A protein surface that mixes exposed aromatic rings with charged side chains and backbone polar groups poses a chemical problem: a binder must cover the rings without stranding the polar atoms beside them. Here that surface belongs to NrdH-redoxin from Candidatus Saccharibacteria, and the binder is a helical miniprotein of 83 residues. All structures and binding outcomes described are computed predictions that only experiments could confirm.

Target sequence: MSEDNTANHQDAKVTVYSTSWCAFCHTEMEWLKKLGIDFVAKDIEADPSAKEELLSKNGGNFQGVPVTDVCGEVILGFDRPKLQDALKKNGLMSE

Starting binder: PPENYEFTEEEEELILKLQIDEGIASKEEARKFAKILRKVGEKMLIKAMKKIHREQTGEDLSDDMAKKNLKHMIKMVEKVLNQ

Predicted complex (target, then binder):
Amino acid sequence: MSEDNTANHQDAKVTVYSTSWCAFCHTEMEWLKKLGIDFVAKDIEADPSAKEELLSKNGGNFQGVPVTDVCGEVILGFDRPKLQDALKKNGLMSE
Amino acid sequence: PPENYEFTEEEEELILKLQIDEGIASKEEARKFAKILRKVGEKMLIKAMKKIHREQTGEDLSDDMAKKNLKHMIKMVEKVLNQ
């Protein structure tokens, strides 16, 4: 049975959980834009379901933002080496 | 407010901790931050936050984002001190 992974930004392979006041989140998102990476940003204060979604991915333990899900691989903080490795492993970034 | 304040390593570590949104672990940390803010003022604290951000990420932080982050930090500190 095929998965349905083709619709819009909400089905994107990269999701960044953020807040409006999160400085490191905005820097990460600008960095991803510069790399040409398509992603969906979810504001966990404006959208309670996004907060619950994040908690389900992080074992119910919130340790701050940003948190980035790259094709199911959850990366805590703006960790550029881990983000690049995850993007490359999933065919979203060359090299 | 002082024009050129040199933050100690401990003060910079506290500022960074509050920027990350881990919350303040203790009332002692909240009191230290409140003292720093009173001593140097918002303008100097924003300069420090931008410097720390550049050191941590290699990227510039806009004044608008620094102000939003600082407002959140102050709100969290007040919550800890006033519960």

Initially, binder Leu16 and Ile20 in helix 1 join His53, Gln56 and Thr57 in helix 3 around target Phe24, while helix 4 lies against target Trp21. Each step makes replacements in the parent sequence, meaning the best design so far.

The first step pairs M65L with H72W in helix 4 and is predicted to be damaging. Binder Met65 originally rests against target Trp21, Ala23 and His26, and binder His72 against the same tryptophan. The variant cannot be placed reliably on the target, so its contacts offer no explanation, and it is dropped.

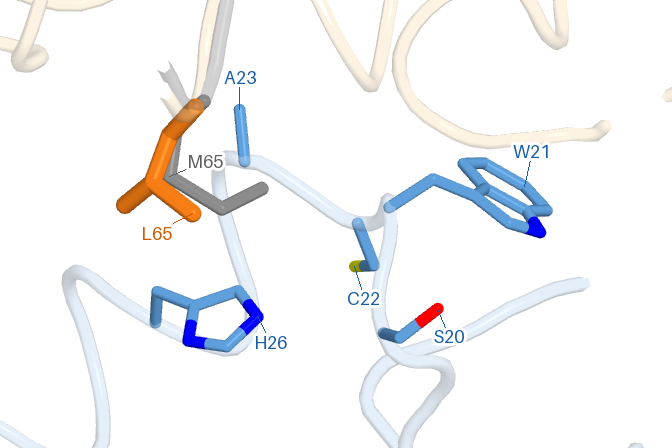
M65L, with the old side chain gray, the new one orange, and target residues including Trp21, Ala23 and His26 blue. Each close-up shows one of several predicted models, with close polar atoms joined by dashes; a bond that most other predictions lack is treated as absent in the text.

With E9K in helix 1 and the loop replacements D21K and E59L, the binder is predicted to bind far more tightly. Binder Glu59 touches target Thr27 and forms a salt bridge with Lys34; leucine trades that bridge for contact with target Trp31 and Phe78. Binder Lys9 makes no steady contact, and Lys21 only grazes the target. Covering the aromatic patch plausibly helps, although the shift toward positive charge could also contribute. All three replacements enter the parent sequence.

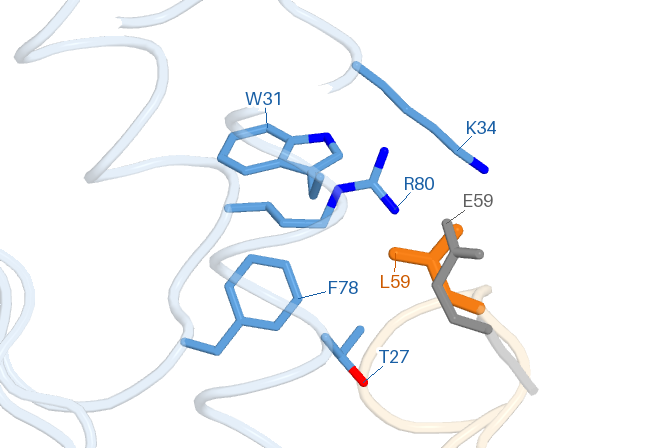
E59L beside target Thr27, Trp31, Lys34, Phe78 and Arg80.

Shortening a loop side chain by E22D is predicted to weaken binding. Both acids pair with target Lys51 and sit near the like charge of Glu45, but aspartate touches target Phe62 instead of Trp21 and Ile44. Glutamate's extra methylene may give it a better reach across this nonpolar surface, and it stays.

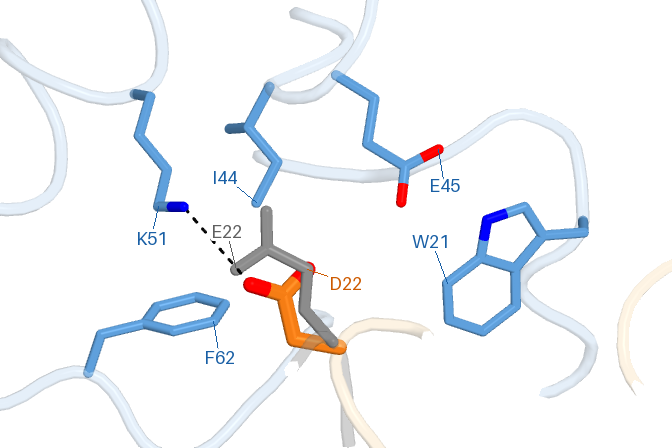
E22D with target Trp21, Ile44, Glu45, Lys51 and Phe62.

When L16I and Q19Y in helix 1 accompany H53F in helix 3, the modelled interface deteriorates sharply. All three original residues touch target Phe24, and binder His53 also makes a hydrogen bond to target Thr27 that a phenylalanine side chain cannot supply. No dependable bound structure emerges to show which change matters, and the parent sequence stands.

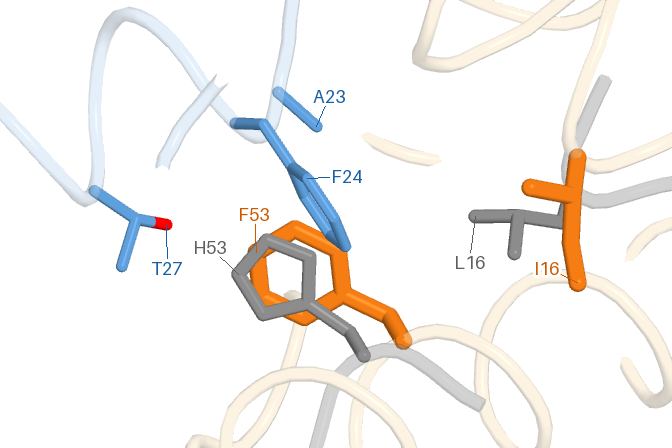
H53F and L16I near target Ala23, Phe24 and Thr27.

The combination of I20A, L59R and K68M is predicted to be severely damaging. Binder Ala20 keeps the backbone hydrogen bond to target Val65 but no longer reaches Phe24. Binder Arg59 loses target Phe78 and brings positive charge near Lys34 and Arg80. Lost packing and repulsion probably outweigh the closer contact of binder Met68, in helix 4, with target Trp21. None is retained.

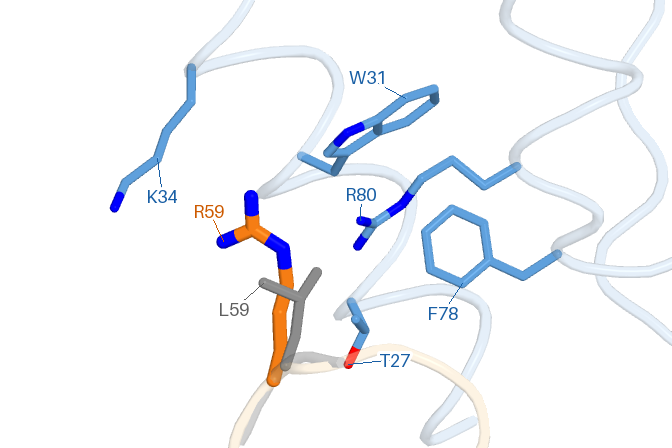
L59R among target Thr27, Trp31, Lys34, Phe78 and Arg80.

Making M65S and N69Y in helix 4 gives a design predicted to bind much more weakly. Serine gives up methionine's contacts with target Ala23 and His26. Tyrosine lies against target Trp21, Cys22 and Ala23, but lacks asparagine's hydrogen bond to the Trp21 backbone. Either loss could be responsible, and the pair is discarded.

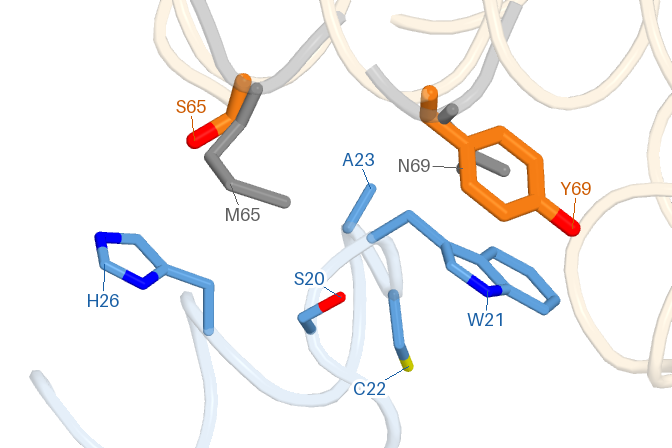
N69Y and M65S alongside target Trp21, Cys22, Ala23 and His26.

The charge reversal E28R, in helix 2, is predicted to be advantageous. Neither side chain makes a steady contact with the target, so contacts do not explain the gain. Longer-range electrostatics or an effect on the binder's own fold is possible. Arg28 joins the parent sequence.

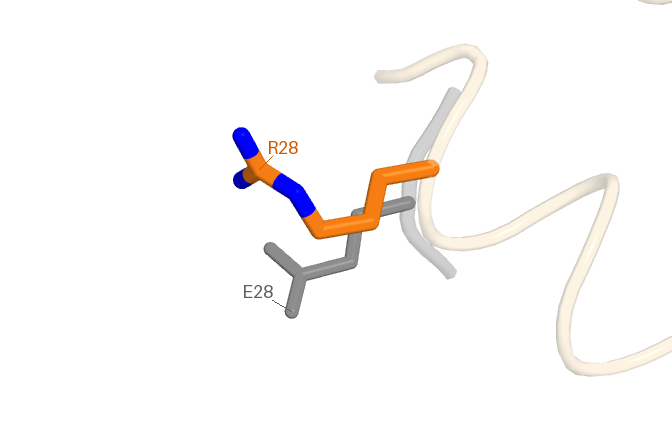
E28R on the binder, with no target residue near enough to be drawn.

The next step combines E22Y, M65Y and K68V, and the modelled interface deteriorates. Binder Tyr22 spreads over a patch including target Trp21, Ile44 and Phe62, but forfeits the salt bridge to Lys51. Binder Tyr65 gains a hydrogen bond to target His26 while losing Trp21, which binder Val68 still touches. The broader coverage apparently fails to repay what is lost, and the parent sequence is kept.

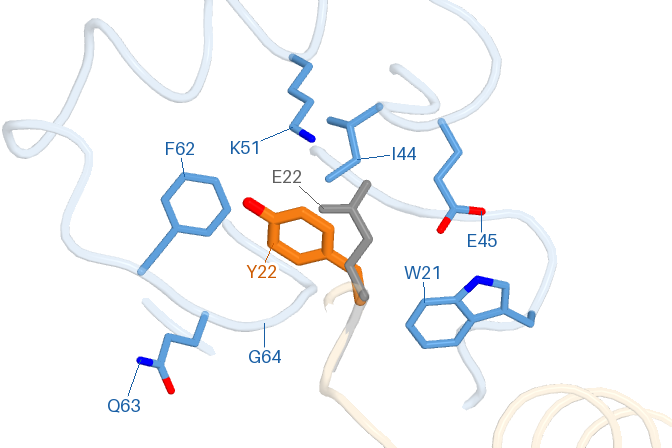
E22Y with target residues including Trp21, Ile44, Lys51 and Phe62.

Together, E22H, M65Y and H72M are predicted to weaken binding greatly. They remove the binder carboxylate that pairs with target Lys51, the methionine lying against target Trp21 and His26, and the histidine hydrogen-bonded to that tryptophan. The variant's placement is too uncertain to reveal what the new side chains do, and it is set aside.

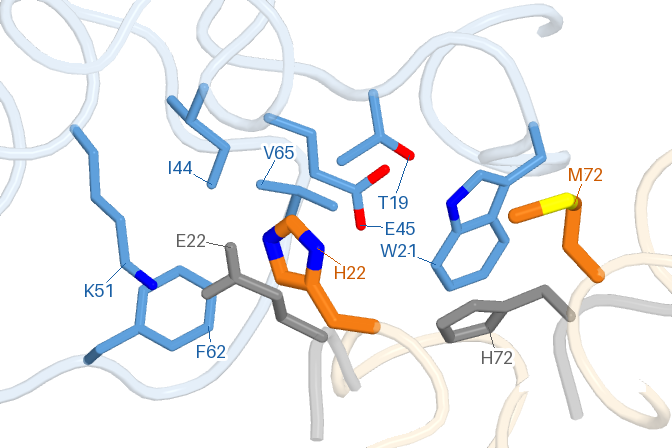
E22H and H72M near target Trp21, Ile44, Glu45, Lys51 and Phe62.

Pairing L59E with H72N is predicted to be highly damaging. Binder Asn72 preserves both the packing and the hydrogen bond with target Trp21. Binder Glu59 gains a salt bridge to target Arg80 but leaves Trp31 and Phe78. The contacts point toward position 59, though the two effects are not separated, and neither replacement is kept.

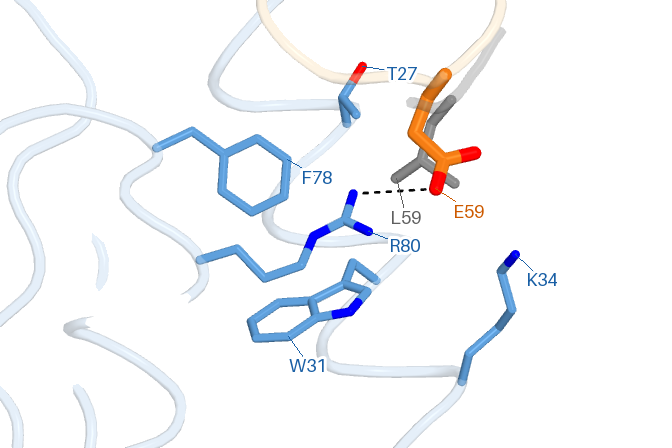
L59E beside target Thr27, Trp31, Phe78 and Arg80.

With M65S alone, the binder is predicted to bind far more weakly. Methionine's long, flexible side chain reaches target Trp21 and His26, whereas serine merely brushes Ala23. This step isolates position 65 and suggests that a small polar group cannot substitute for nonpolar contact with those rings. Met65 remains.

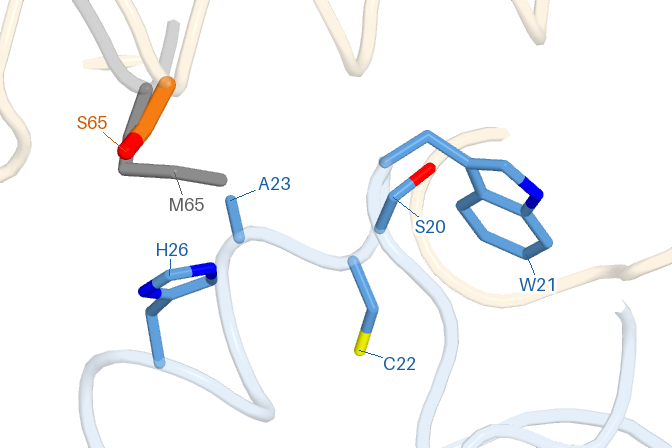
M65S near target Trp21, Ala23 and His26.

Under I20A, H53F and M65L, the modelled interface deteriorates severely. In the parent sequence, Ile20 and His53 flank target Phe24, and binder Met65 meets target Trp21 and His26, so several parts of the interface change at once. Without a trustworthy model of the complex, the cause stays unresolved, and the set is rejected.

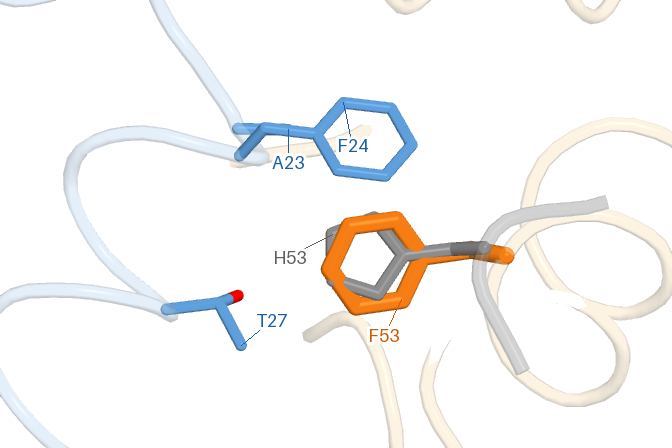
H53F beside target Ala23, Phe24 and Thr27.

Introducing Q19M in helix 1 and G23E in the following loop is predicted to tighten binding. Methionine touches target Phe24 as glutamine does, and its nonpolar thioether may suit the ring better than an amide. Binder position 23 has no steady contact before or after. Elsewhere, binder Glu22 shifts its packing from target Glu45 to Ile44, binder His53 leaves target Ala23, and binder Asn69 moves its hydrogen bond from the backbone of target Trp21 to that of Ala23. Both replacements are carried forward, with their separate contributions unknown.

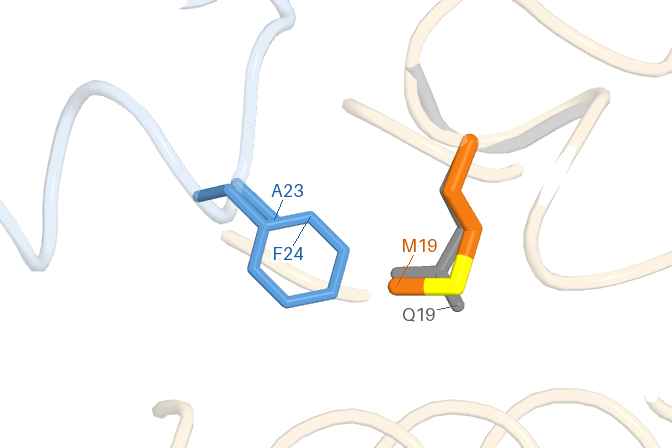
Q19M next to target Ala23 and Phe24.

The single replacement N69L is predicted to be very damaging. Leucine is similar in size to asparagine and still touches target Trp21, but it loses both the packing on target Ala23 and the hydrogen bond to its backbone. Binder Leu59 also slips away from target Phe78, while other contacts form. The site appears to need a polar partner for the target backbone, so Asn69 stays.

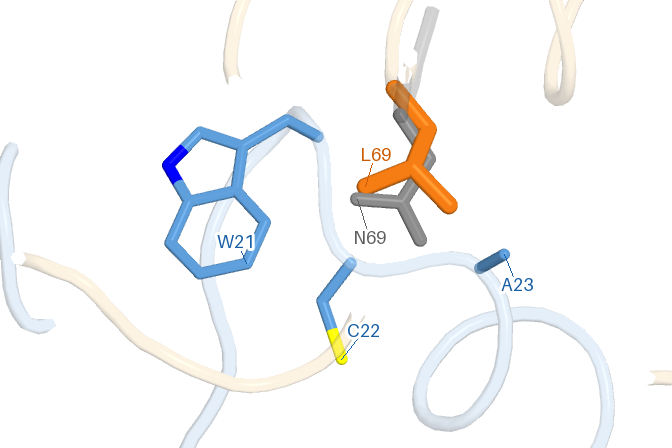
N69L alongside target Trp21, Cys22 and Ala23.

A design carrying L59F and N69I is predicted to bind much more weakly. Isoleucine cannot reproduce the side-chain hydrogen bond to target Ala23, and phenylalanine adds bulk where leucine meets target Thr27, Trp31 and Phe78. The preceding step makes position 69 a suspect, but no reliable binding geometry is available to check this. Both are dropped.

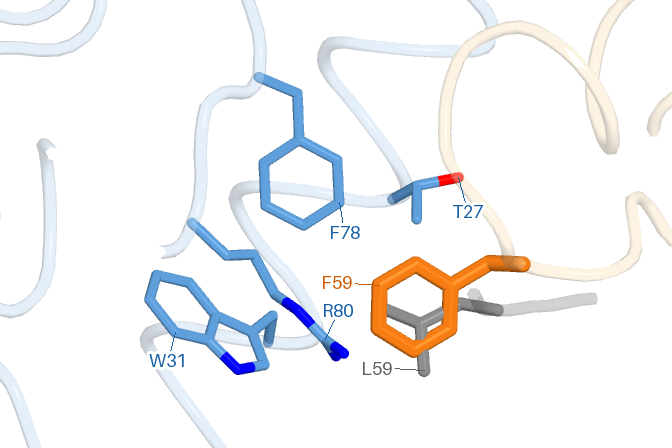
L59F with target Thr27, Trp31, Phe78 and Arg80.

The replacements G58E and K68Y are predicted to be tolerated, leaving binding about the same. Binder Glu58, in a loop, only skims target Arg80. Binder Tyr68 turns lysine's glancing contacts into packing on target Ser20 and Trp21, with a hydrogen bond to the serine. These additions bring no clear net benefit, and the parent sequence is unchanged.

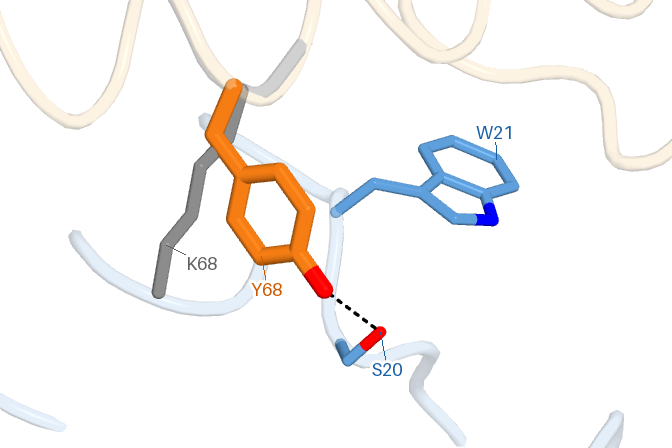
K68Y next to target Ser20 and Trp21.

Combining L16V, H53I and L59D leaves predicted binding essentially level. Binder Val16 still touches target Phe24. Binder Ile53 loses the hydrogen bond to target Thr27 but packs against Ala23, Phe24 and Thr27, while binder Asp59 exchanges target Trp31 and Phe78 for a salt bridge with Arg80. Neither His53 nor Leu59 of the binder is therefore indispensable, although gains and losses may be cancelling here. The set is not adopted.

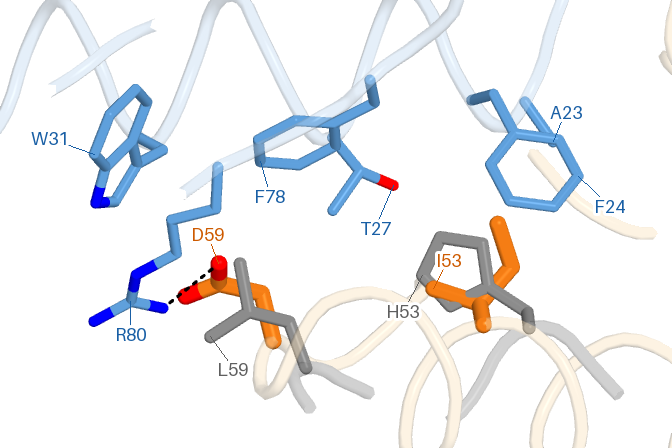
L59D and H53I among target Phe24, Thr27, Trp31, Phe78 and Arg80.

Restoring three starting residues through M19Q, K21D and L59E is predicted to be strongly damaging. Binder Gln19 scarcely reaches target Phe24, and binder Asp21 loses the hydrogen bond that lysine now makes to the backbone of target Gln63. Binder Glu59 again pairs with target Arg80 at the expense of Trp31 and Phe78. Each loss may contribute, and the parent sequence is retained.

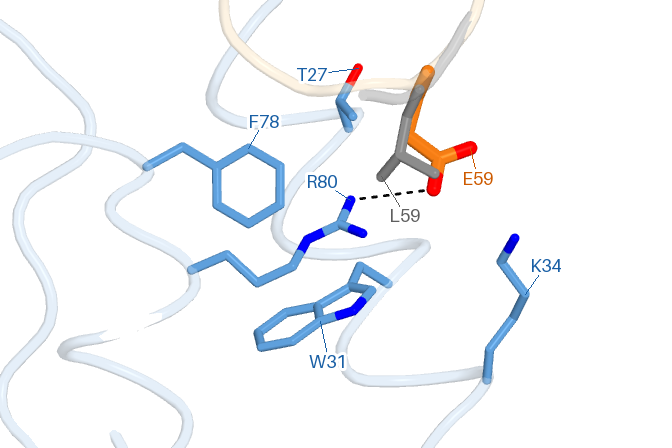
L59E near target Thr27, Trp31, Lys34, Phe78 and Arg80.

The best design overall thus carries E9K, Q19M, D21K, G23E, E28R and E59L. Its interface is modelled with confidence, and it is predicted to bind far more tightly than the starting binder.

Final sequence: PPENYEFTKEEEELILKLMIKEEIASKREARKFAKILRKVGEKMLIKAMKKIHREQTGLDLSDDMAKKNLKHMIKMVEKVLNQ

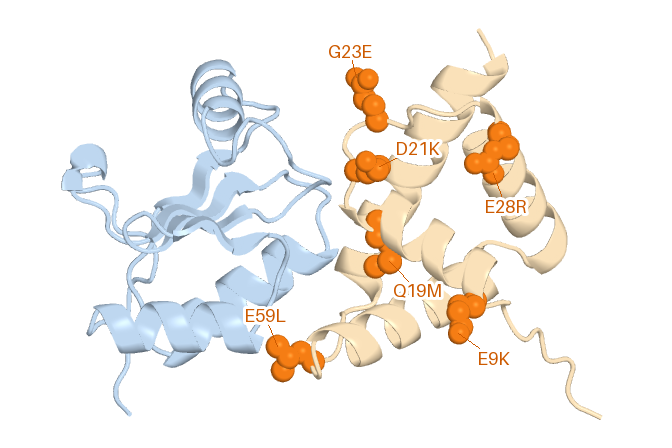
The final complex, with the target pale blue, the binder pale orange and side chains that differ from the start as orange spheres.

The predictions favor a binder that surrounds target Phe24 with largely nonpolar surface, supplied by binder Leu16, Met19 and Ile20 together with His53, Gln56 and Thr57. Along target Trp21, Ala23 and His26, they favor a long nonpolar side chain at binder position 65 and a hydrogen-bonding amide at 69, both supported by single replacements, with binder His72 also engaging the tryptophan. In the binder loops, Glu22 offers both the charge to pair with target Lys51 and the length to reach Trp21 and Ile44, while binder Lys21 bonds to the target backbone. Leucine at binder position 59 suits target Trp31 and Phe78, although aspartate is tolerated alongside Val16 and Ile53. Away from the interface, arginine is preferred to glutamate at binder position 28.

The predictions most directly disfavor serine at binder position 65, leucine at 69 and aspartate at 22. Alanine at 20, phenylalanine at 53, and glutamate, arginine or phenylalanine at 59 also warrant caution, though that evidence comes only from combined replacements. No step that introduces a large aromatic side chain improves on its parent sequence, which suggests that this target rewards a close fit and well-placed polar groups more than added bulk.